# Mutating a minibinder against a mussel cystatin domain

Target, a cystatin domain-containing protein from Mytilus galloprovincialis (possibly one domain of it): MAFEPGAYMVERKCGAEEQQLVGSTQMKQAVQRARNGEDPGEMLALTYRSQVVNGFQYVVKVKTADNVFLLLKILQPPGTTRANAQFERLKVTDQIPIDF

Starting design, an 81-residue minibinder: SEEEDIEEFLRTLIKILKEGLEAVRNPPGYMSREKLRSNAESLLRASENILKMYEGRPIFRKYLDRAEELRQKIVEALKAQ

Computed backbone of the complex, before any changes:
Amino acid sequence: MAFEPGAYMVERKCGAEEQQLVGSTQMKQAVQRARNGEDPGEMLALTYRSQVVNGFQYVVKVKTADNVFLLLKILQPPGTTRANAQFERLKVTDQIPIDF
Amino acid sequence: SEEEDIEEFLRTLIKILKEGLEAVRNPPGYMSREKLRSNAESLLRASENILKMYEGRPIFRKYLDRAEELRQKIVEALKAQ
Repeated sequence: MAFEPGAYMVERKCGAEEQQLVGSTQMKQAVQRARNGEDPGEMLALTYRSQVVNGFQYVVKVKTADNVFLLLKILQPPGTTRANAQFERLKVTDQIPIDF
Repeated sequence: SEEEDIEEFLRTLIKILKEGLEAVRNPPGYMSREKLRSNAESLLRASENILKMYEGRPIFRKYLDRAEELRQKIVEALKAQ
């Protein structure tokens, strides 16, 4: 994972919490902007890695409605919940599975 | 409320610490032992900083105690390697 060279823990399957993280309207809109207006539709959260820094950082692998695989870097500020998580950037990937 | 948000934040820290402990105890084959150790040590340092942020507020003590317990288990698991 050249995209995320930090101290991320091991890749794990996403659950409901990670699906909520990528399913918000705010997150979908940020992804759409980063993809030059391409609507990702309902993104399926597949796997993720997390790390603790000054809050939490996540890299979440998702599949868009049109079957594009993306890695999303998402930041959660200290003392906040998943509702405050912020999109940072994305990469398009064709790797399945991804070694972080 | 701010307090409820911090409780949720600390519960997520606890989740990540549990994930770190499991990874150290059952390392995935795709991650080198050196990289896993390095990442676990970074987790220990970063989590310590978070615990210090809230250590003076008794309402969060149960979460801080649980997190410290998990941190010590990670330390012990790293020594056993």

The target site combines a strand surface (Tyr48, Val52, Phe56), an N-terminal loop (Ala7 to Arg12), the helical residues Glu17 and Glu18, and a loop running from Pro77 to Arg82. The binder meets it with its first two helices and the loop between them. All structures and outcomes here are predictions from a structural model, unverified by experiment. Each step mutates the best design so far and is compared with it.

## 1. Phe9→His

Phe9→His, in the binder's first helix, is predicted to be strongly deleterious. The phenylalanine nestles against target Gly55, Phe56, Pro78 and Gly79, whereas the histidine variant cannot be placed on the target with confidence. This largely nonpolar patch probably needs a close hydrophobic fit, which a smaller, polar ring does not supply. Phe9 stays.

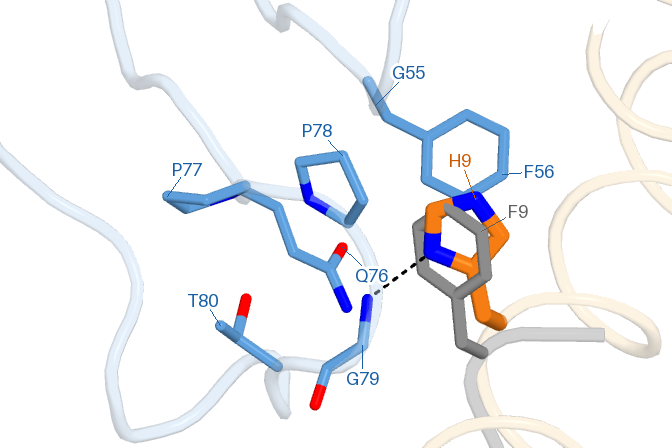
Phe9→His near target Gly55, Phe56 and Pro78, with the old side chain in gray, the new one in orange and target residues in blue. These views use one predicted model apiece and draw its polar contacts as dashes; the text goes by what most predictions agree on, which may be fewer bonds.

## 2. Glu8→Lys

Predicted affinity falls with Glu8→Lys. The first-helix glutamate touches target Thr81 and forms a salt bridge with target Arg82. Lysine keeps the threonine contact but loses the bridge, and binder Lys15 now also lies near the like-charged Arg82. The lost charge pairing is the likely cost, and a new bridge from binder Glu19 to target Arg12 does not cover it. The mutation is dropped.

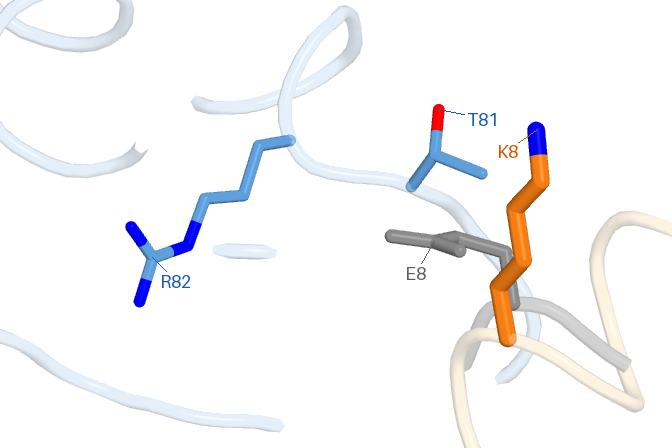
Glu8→Lys beside target Thr81 and Arg82.

## 3. Ala46→Ile

Ala46→Ile is predicted to diminish binding sharply. Alanine sits in the second helix, directly against target Val52, and with isoleucine no reliable bound arrangement emerges. Although valine is a natural hydrophobic partner for isoleucine, the helix probably passes too close to make room for a branched side chain. The design keeps alanine.

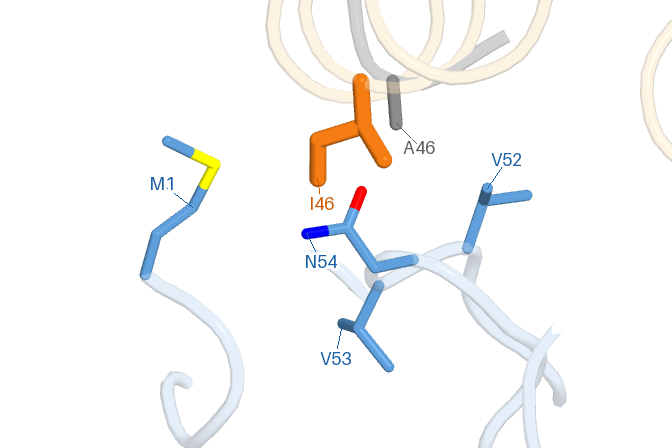
Ala46→Ile with target Val52, Val53 and Asn54.

## 4. Asp65→Glu

Asp65→Glu is predicted to be neutral. The position lies in the third helix, where neither side chain makes a lasting contact with the target. Adding a methylene while preserving the charge would be expected to matter little away from the interface. The change is not carried forward.

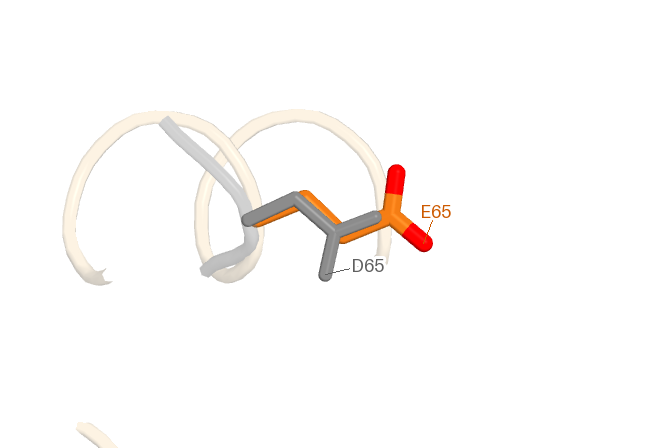
Asp65→Glu, with no target residue near enough to be drawn.

## 5. Met31→Ile

With Met31→Ile, predicted affinity holds about level. Methionine reaches from the binder's loop to target Val10, while the shorter isoleucine has no persistent partner on the target. That contact seems dispensable, perhaps because binder Ala23 and Pro28 also cover the valine. Met31 remains.

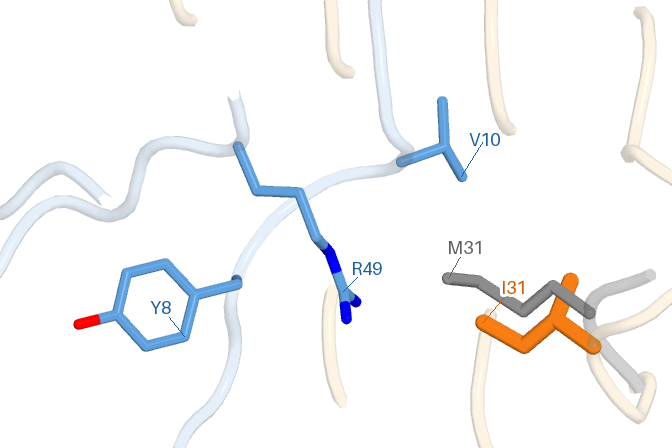
Met31→Ile near target Tyr8, Val10 and Arg49.

## 6. Lys15→Asn

Predicted affinity falls steeply with Lys15→Asn. From the first helix, lysine forms salt bridges with target Glu17 and Glu18; the short, uncharged asparagine holds on to neither.

The losses spread along the helix. Binder Glu8 loses its bridge to target Arg82, and binder Glu19 gives up its hydrogen bonds with target Arg12 and Tyr48, though it gains a salt bridge to Arg12. This suggests that the lysine helps position the helix as well as matching the acidic patch, and it is retained.

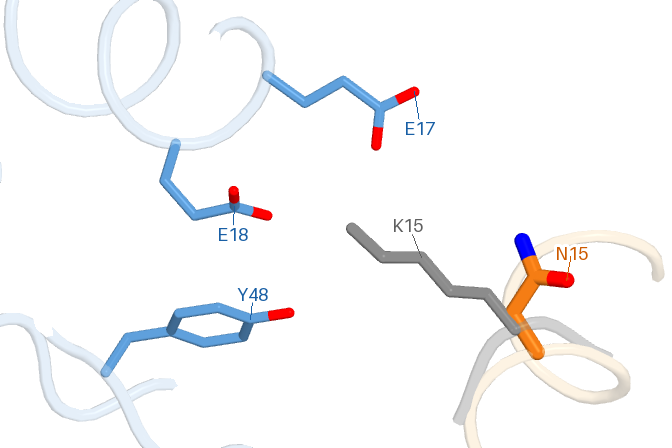
Lys15→Asn facing target Glu17, Glu18 and Tyr48.

## 7. Asn39→Tyr

Asn39→Tyr, in the second helix, is predicted to be deleterious. Asparagine rests against target Ala7 and hydrogen-bonds to the backbone of target Tyr8, whereas tyrosine only grazes Ala7. Binder Ala23 also leaves target Val10, although binder Glu19 gains a bridge to target Arg12 and binder Met53 reaches target Pro78. A bulky ring may sit less well against this loop than a compact amide. The mutation is set aside.

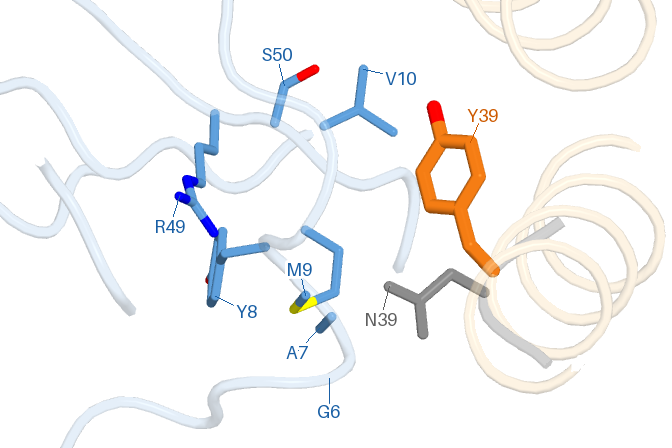
Asn39→Tyr alongside the target loop from Gly6 to Val10.

## 8. Glu8→Val

Glu8→Val is predicted to diminish binding. Like lysine in step 2, valine preserves the contact with target Thr81 and forfeits the salt bridge to target Arg82. Since it adds no positive charge, the missing carboxylate seems sufficient to explain a decline, though valine's poor helix propensity could contribute. Glu8 stays.

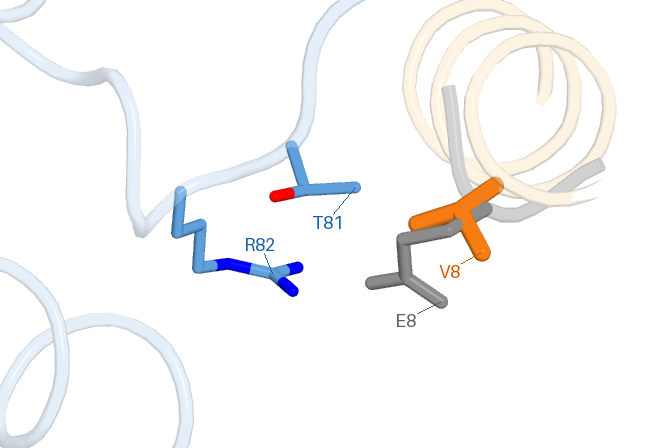
Glu8→Val next to target Thr81 and Arg82.

## 9. Glu8→Asp

Glu8→Asp is predicted to leave binding essentially unchanged. Aspartate keeps the bridge to target Arg82 but gives up the contact with target Thr81, while binder Met53 picks up target Pro78. This mirrors the lysine and valine variants, and together they imply that negative charge matters more here than touching the threonine. With no clear gain, glutamate is kept.

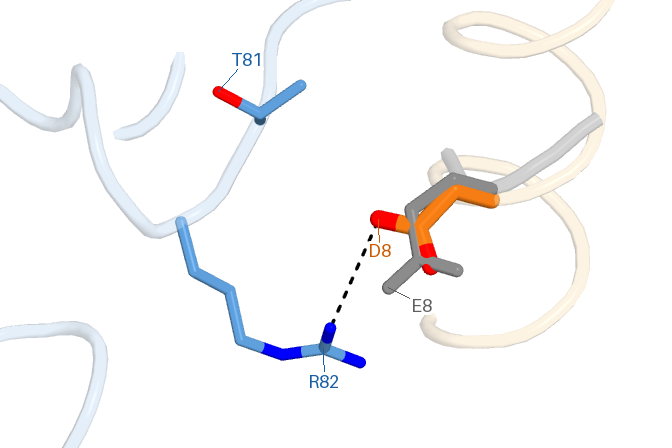
Glu8→Asp with target Thr81 and Arg82.

## 10. Phe9→Met

A large drop in predicted affinity follows Phe9→Met. The phenylalanine's seat among target Gly55, Phe56, Pro78 and Gly79 gives way to an uncertain binding mode. Methionine is nonpolar but flexible and has no flat face, so hydrophobic character alone appears insufficient. The variant is discarded.

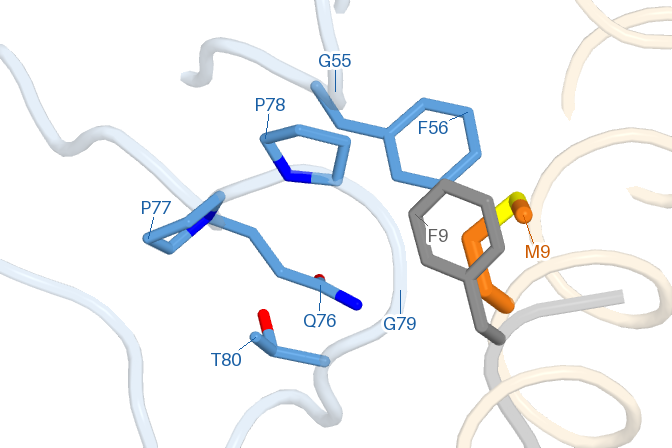
Phe9→Met among target Gly55, Phe56, Pro78 and Gly79.

## 11. Phe9→Trp

Phe9→Trp is predicted to be highly deleterious. Tryptophan offers an aromatic face, yet the model finds no dependable way to dock this variant, so its contacts cannot be interpreted. The indole may be too large for the space that phenylalanine occupies between target Phe56 and Pro78. Phe9 is again retained.

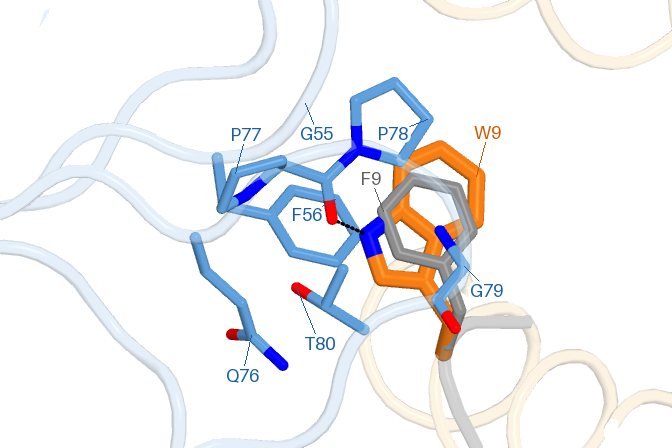
Phe9→Trp beside target Phe56 and the Gln76 to Thr80 segment.

## 12. Glu19→Trp

Predicted affinity falls with Glu19→Trp. This first-helix glutamate lies against target Arg12, shares a backbone hydrogen bond with it, and hydrogen-bonds to target Tyr48. Tryptophan touches both residues but makes neither bond.

Other pairings disappear too: binder Glu8 with target Arg82, binder Lys15 with target Glu18, and binder Ala23 with target Val10. The ring probably unsettles the helix while replacing specific polar interactions with simple contact. Glutamate stays.

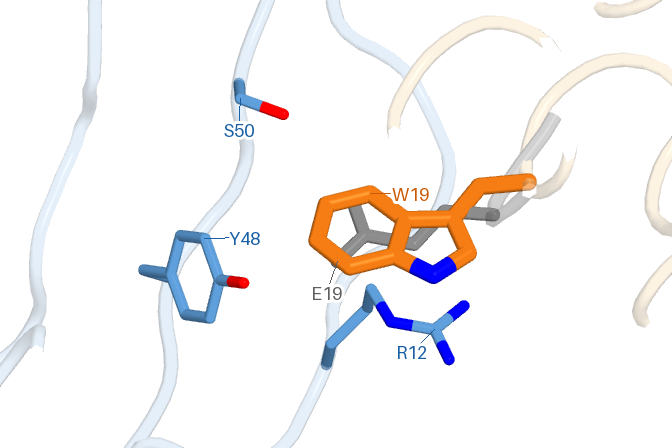
Glu19→Trp near target Arg12, Tyr48 and Ser50.

## 13. Asn39→Trp

Asn39→Trp is predicted to diminish binding. Tryptophan preserves the hydrogen bond to the backbone of target Tyr8 and trades the contact with target Ala7 for Tyr8 and Met9. Binder Ile16, Glu19 and Met53 also gain interactions, with target Met9, Arg12 and Pro78 respectively.

These contacts do not explain the decline. Both aromatic replacements fare worse, with or without the hydrogen bond, which hints that bulk is the problem. Asn39 remains.

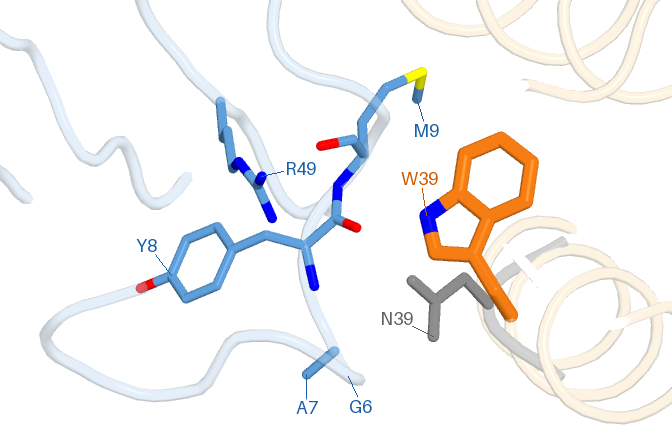
Asn39→Trp against target Ala7, Tyr8 and Met9.

## 14. Leu36→Phe

Leu36→Phe, in the second helix, is predicted to be neutral. Leucine just brushes target Met9 and Val10, and phenylalanine brushes only Met9. Elsewhere, binder Glu22 gains a salt bridge to target Arg12 while binder Met31 leaves target Val10. The position seems too peripheral for a larger hydrophobic group to help, and the mutation is not adopted.

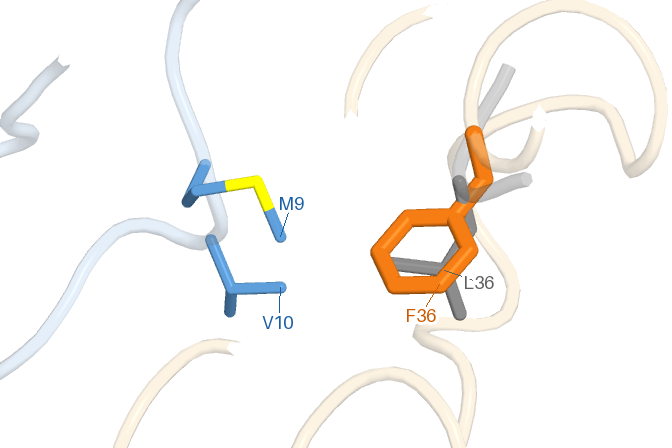
Leu36→Phe near target Met9 and Val10.

## 15. Glu22→Asp

Glu22→Asp is predicted to be beneficial. The first-helix glutamate makes only glancing contact with target Arg12, whereas aspartate forms a salt bridge with it. The charge is the same, so the gain probably comes from geometry: a shorter, less flexible side chain may hold its carboxylate where the arginine can use it. This variant becomes the best design so far.

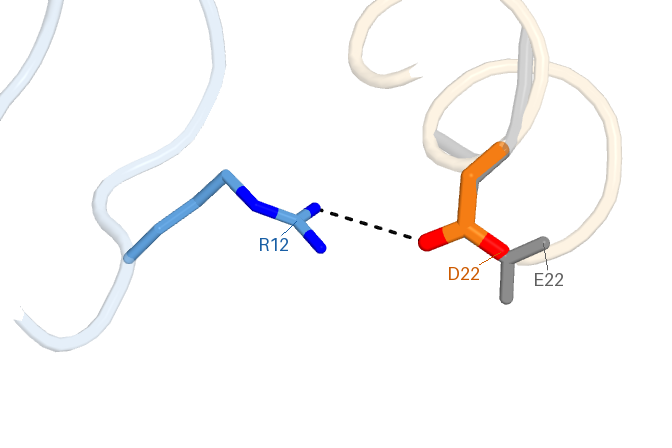
Glu22→Asp beside target Arg12.

## 16. Phe9→Ala

Phe9→Ala, made in the Asp22 design, is predicted to diminish binding severely. Removing the ring takes away the group that meets target Gly55, Phe56, Pro78 and Gly79, and the complex can no longer be modelled with confidence. Taken with histidine, methionine and tryptophan, this points to a need for phenylalanine's particular size and shape. Phe9 stays.

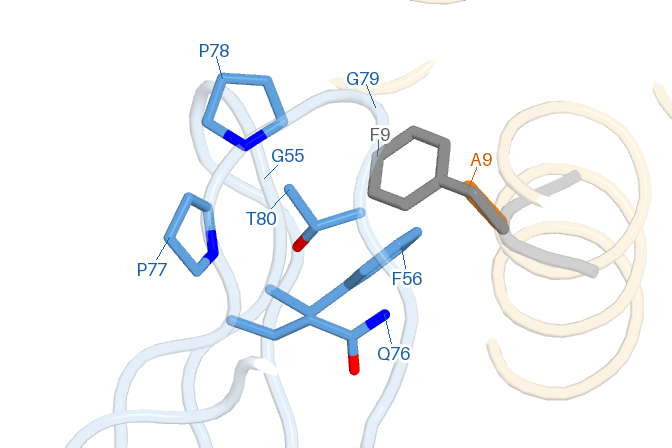
Phe9→Ala facing target Gly55, Phe56, Pro78 and Gly79.

## 17. Leu43→Tyr

With Leu43→Tyr, predicted affinity falls. The second-helix leucine contacts target Val52; tyrosine keeps that contact, adds target Met9 and Gln51, and hydrogen-bonds to the backbone of target Ser50. Binder Glu8 also engages target Arg82 more fully, and binder Asn39 reaches target Met9.

However, binder Ile50 loses touch with target Val52. The larger ring may prop the helix away from the valine, though the contacts alone leave the cause uncertain. Leucine is kept.

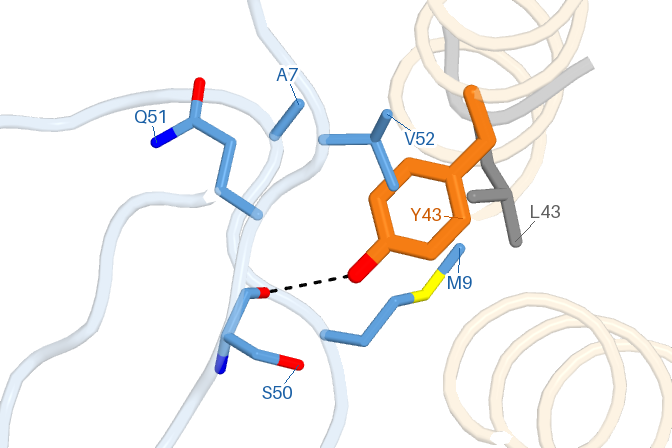
Leu43→Tyr with target Met9, Ser50, Gln51 and Val52.

## 18. Ala46→Gly

Ala46→Gly is predicted to boost binding substantially. Alanine presses against target Val52, while glycine scarcely meets it. In exchange, binder Leu43 reaches target Met9 and binder Lys15 gains a hydrogen bond to target Tyr48.

Glycine usually costs helix stability, but removing the methyl group may let the binder settle more snugly around the valine. That reading also fits the large predicted loss with isoleucine in step 3. The mutation is kept.

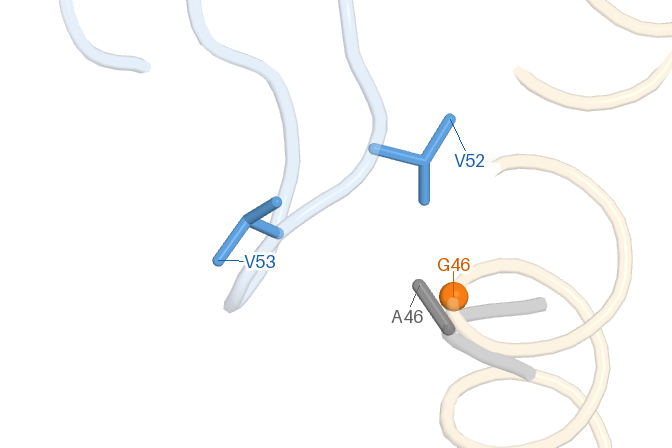
Ala46→Gly next to target Val52 and Val53.

## The resulting design

The best design overall carries Glu22→Asp/Ala46→Gly. Its interface is modelled with confidence, and its predicted affinity is far above that of the starting design.

Final sequence: SEEEDIEEFLRTLIKILKEGLDAVRNPPGYMSREKLRSNAESLLRGSENILKMYEGRPIFRKYLDRAEELRQKIVEALKAQ

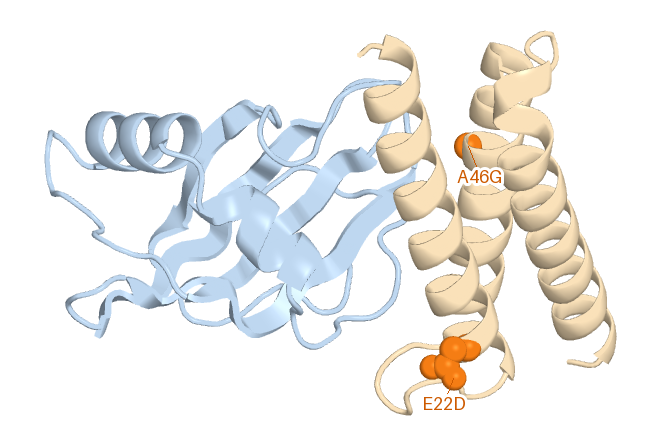
The final complex, with the target in pale blue, the binder in pale orange and the positions mutated from the start as orange spheres.

## What this target wants from a binder

The predictions favor a closely fitted hydrophobic center. Binder position 9 needs phenylalanine against target Gly55, Phe56 and the Pro77 to Gly79 loop; every replacement tried is strongly deleterious in the model. Binder Leu13, Ile16, Leu43 and Ile50 surround target Val52, although only Leu43 among them is tested. At binder position 46, also facing that valine, glycine is favored over alanine, and alanine over isoleucine.

Around this center, the predictions favor matched charges and hydrogen bonds. The binder does best with an acid at position 8 for target Arg82, lysine at 15 for the target's Glu17 and Glu18 patch, glutamate at 19 for target Arg12 and Tyr48, and aspartate at 22 for target Arg12. A compact asparagine at binder position 39 suits the backbone of target Tyr8. Binder positions 31, 36 and 65 tolerate the substitutions tried.

The predictions argue against removing those charges and against large aromatics at binder positions 19, 39 and 43, even where a ring adds contacts. They favor side chains just large enough to reach their partners while leaving the helices room to lie close to the target.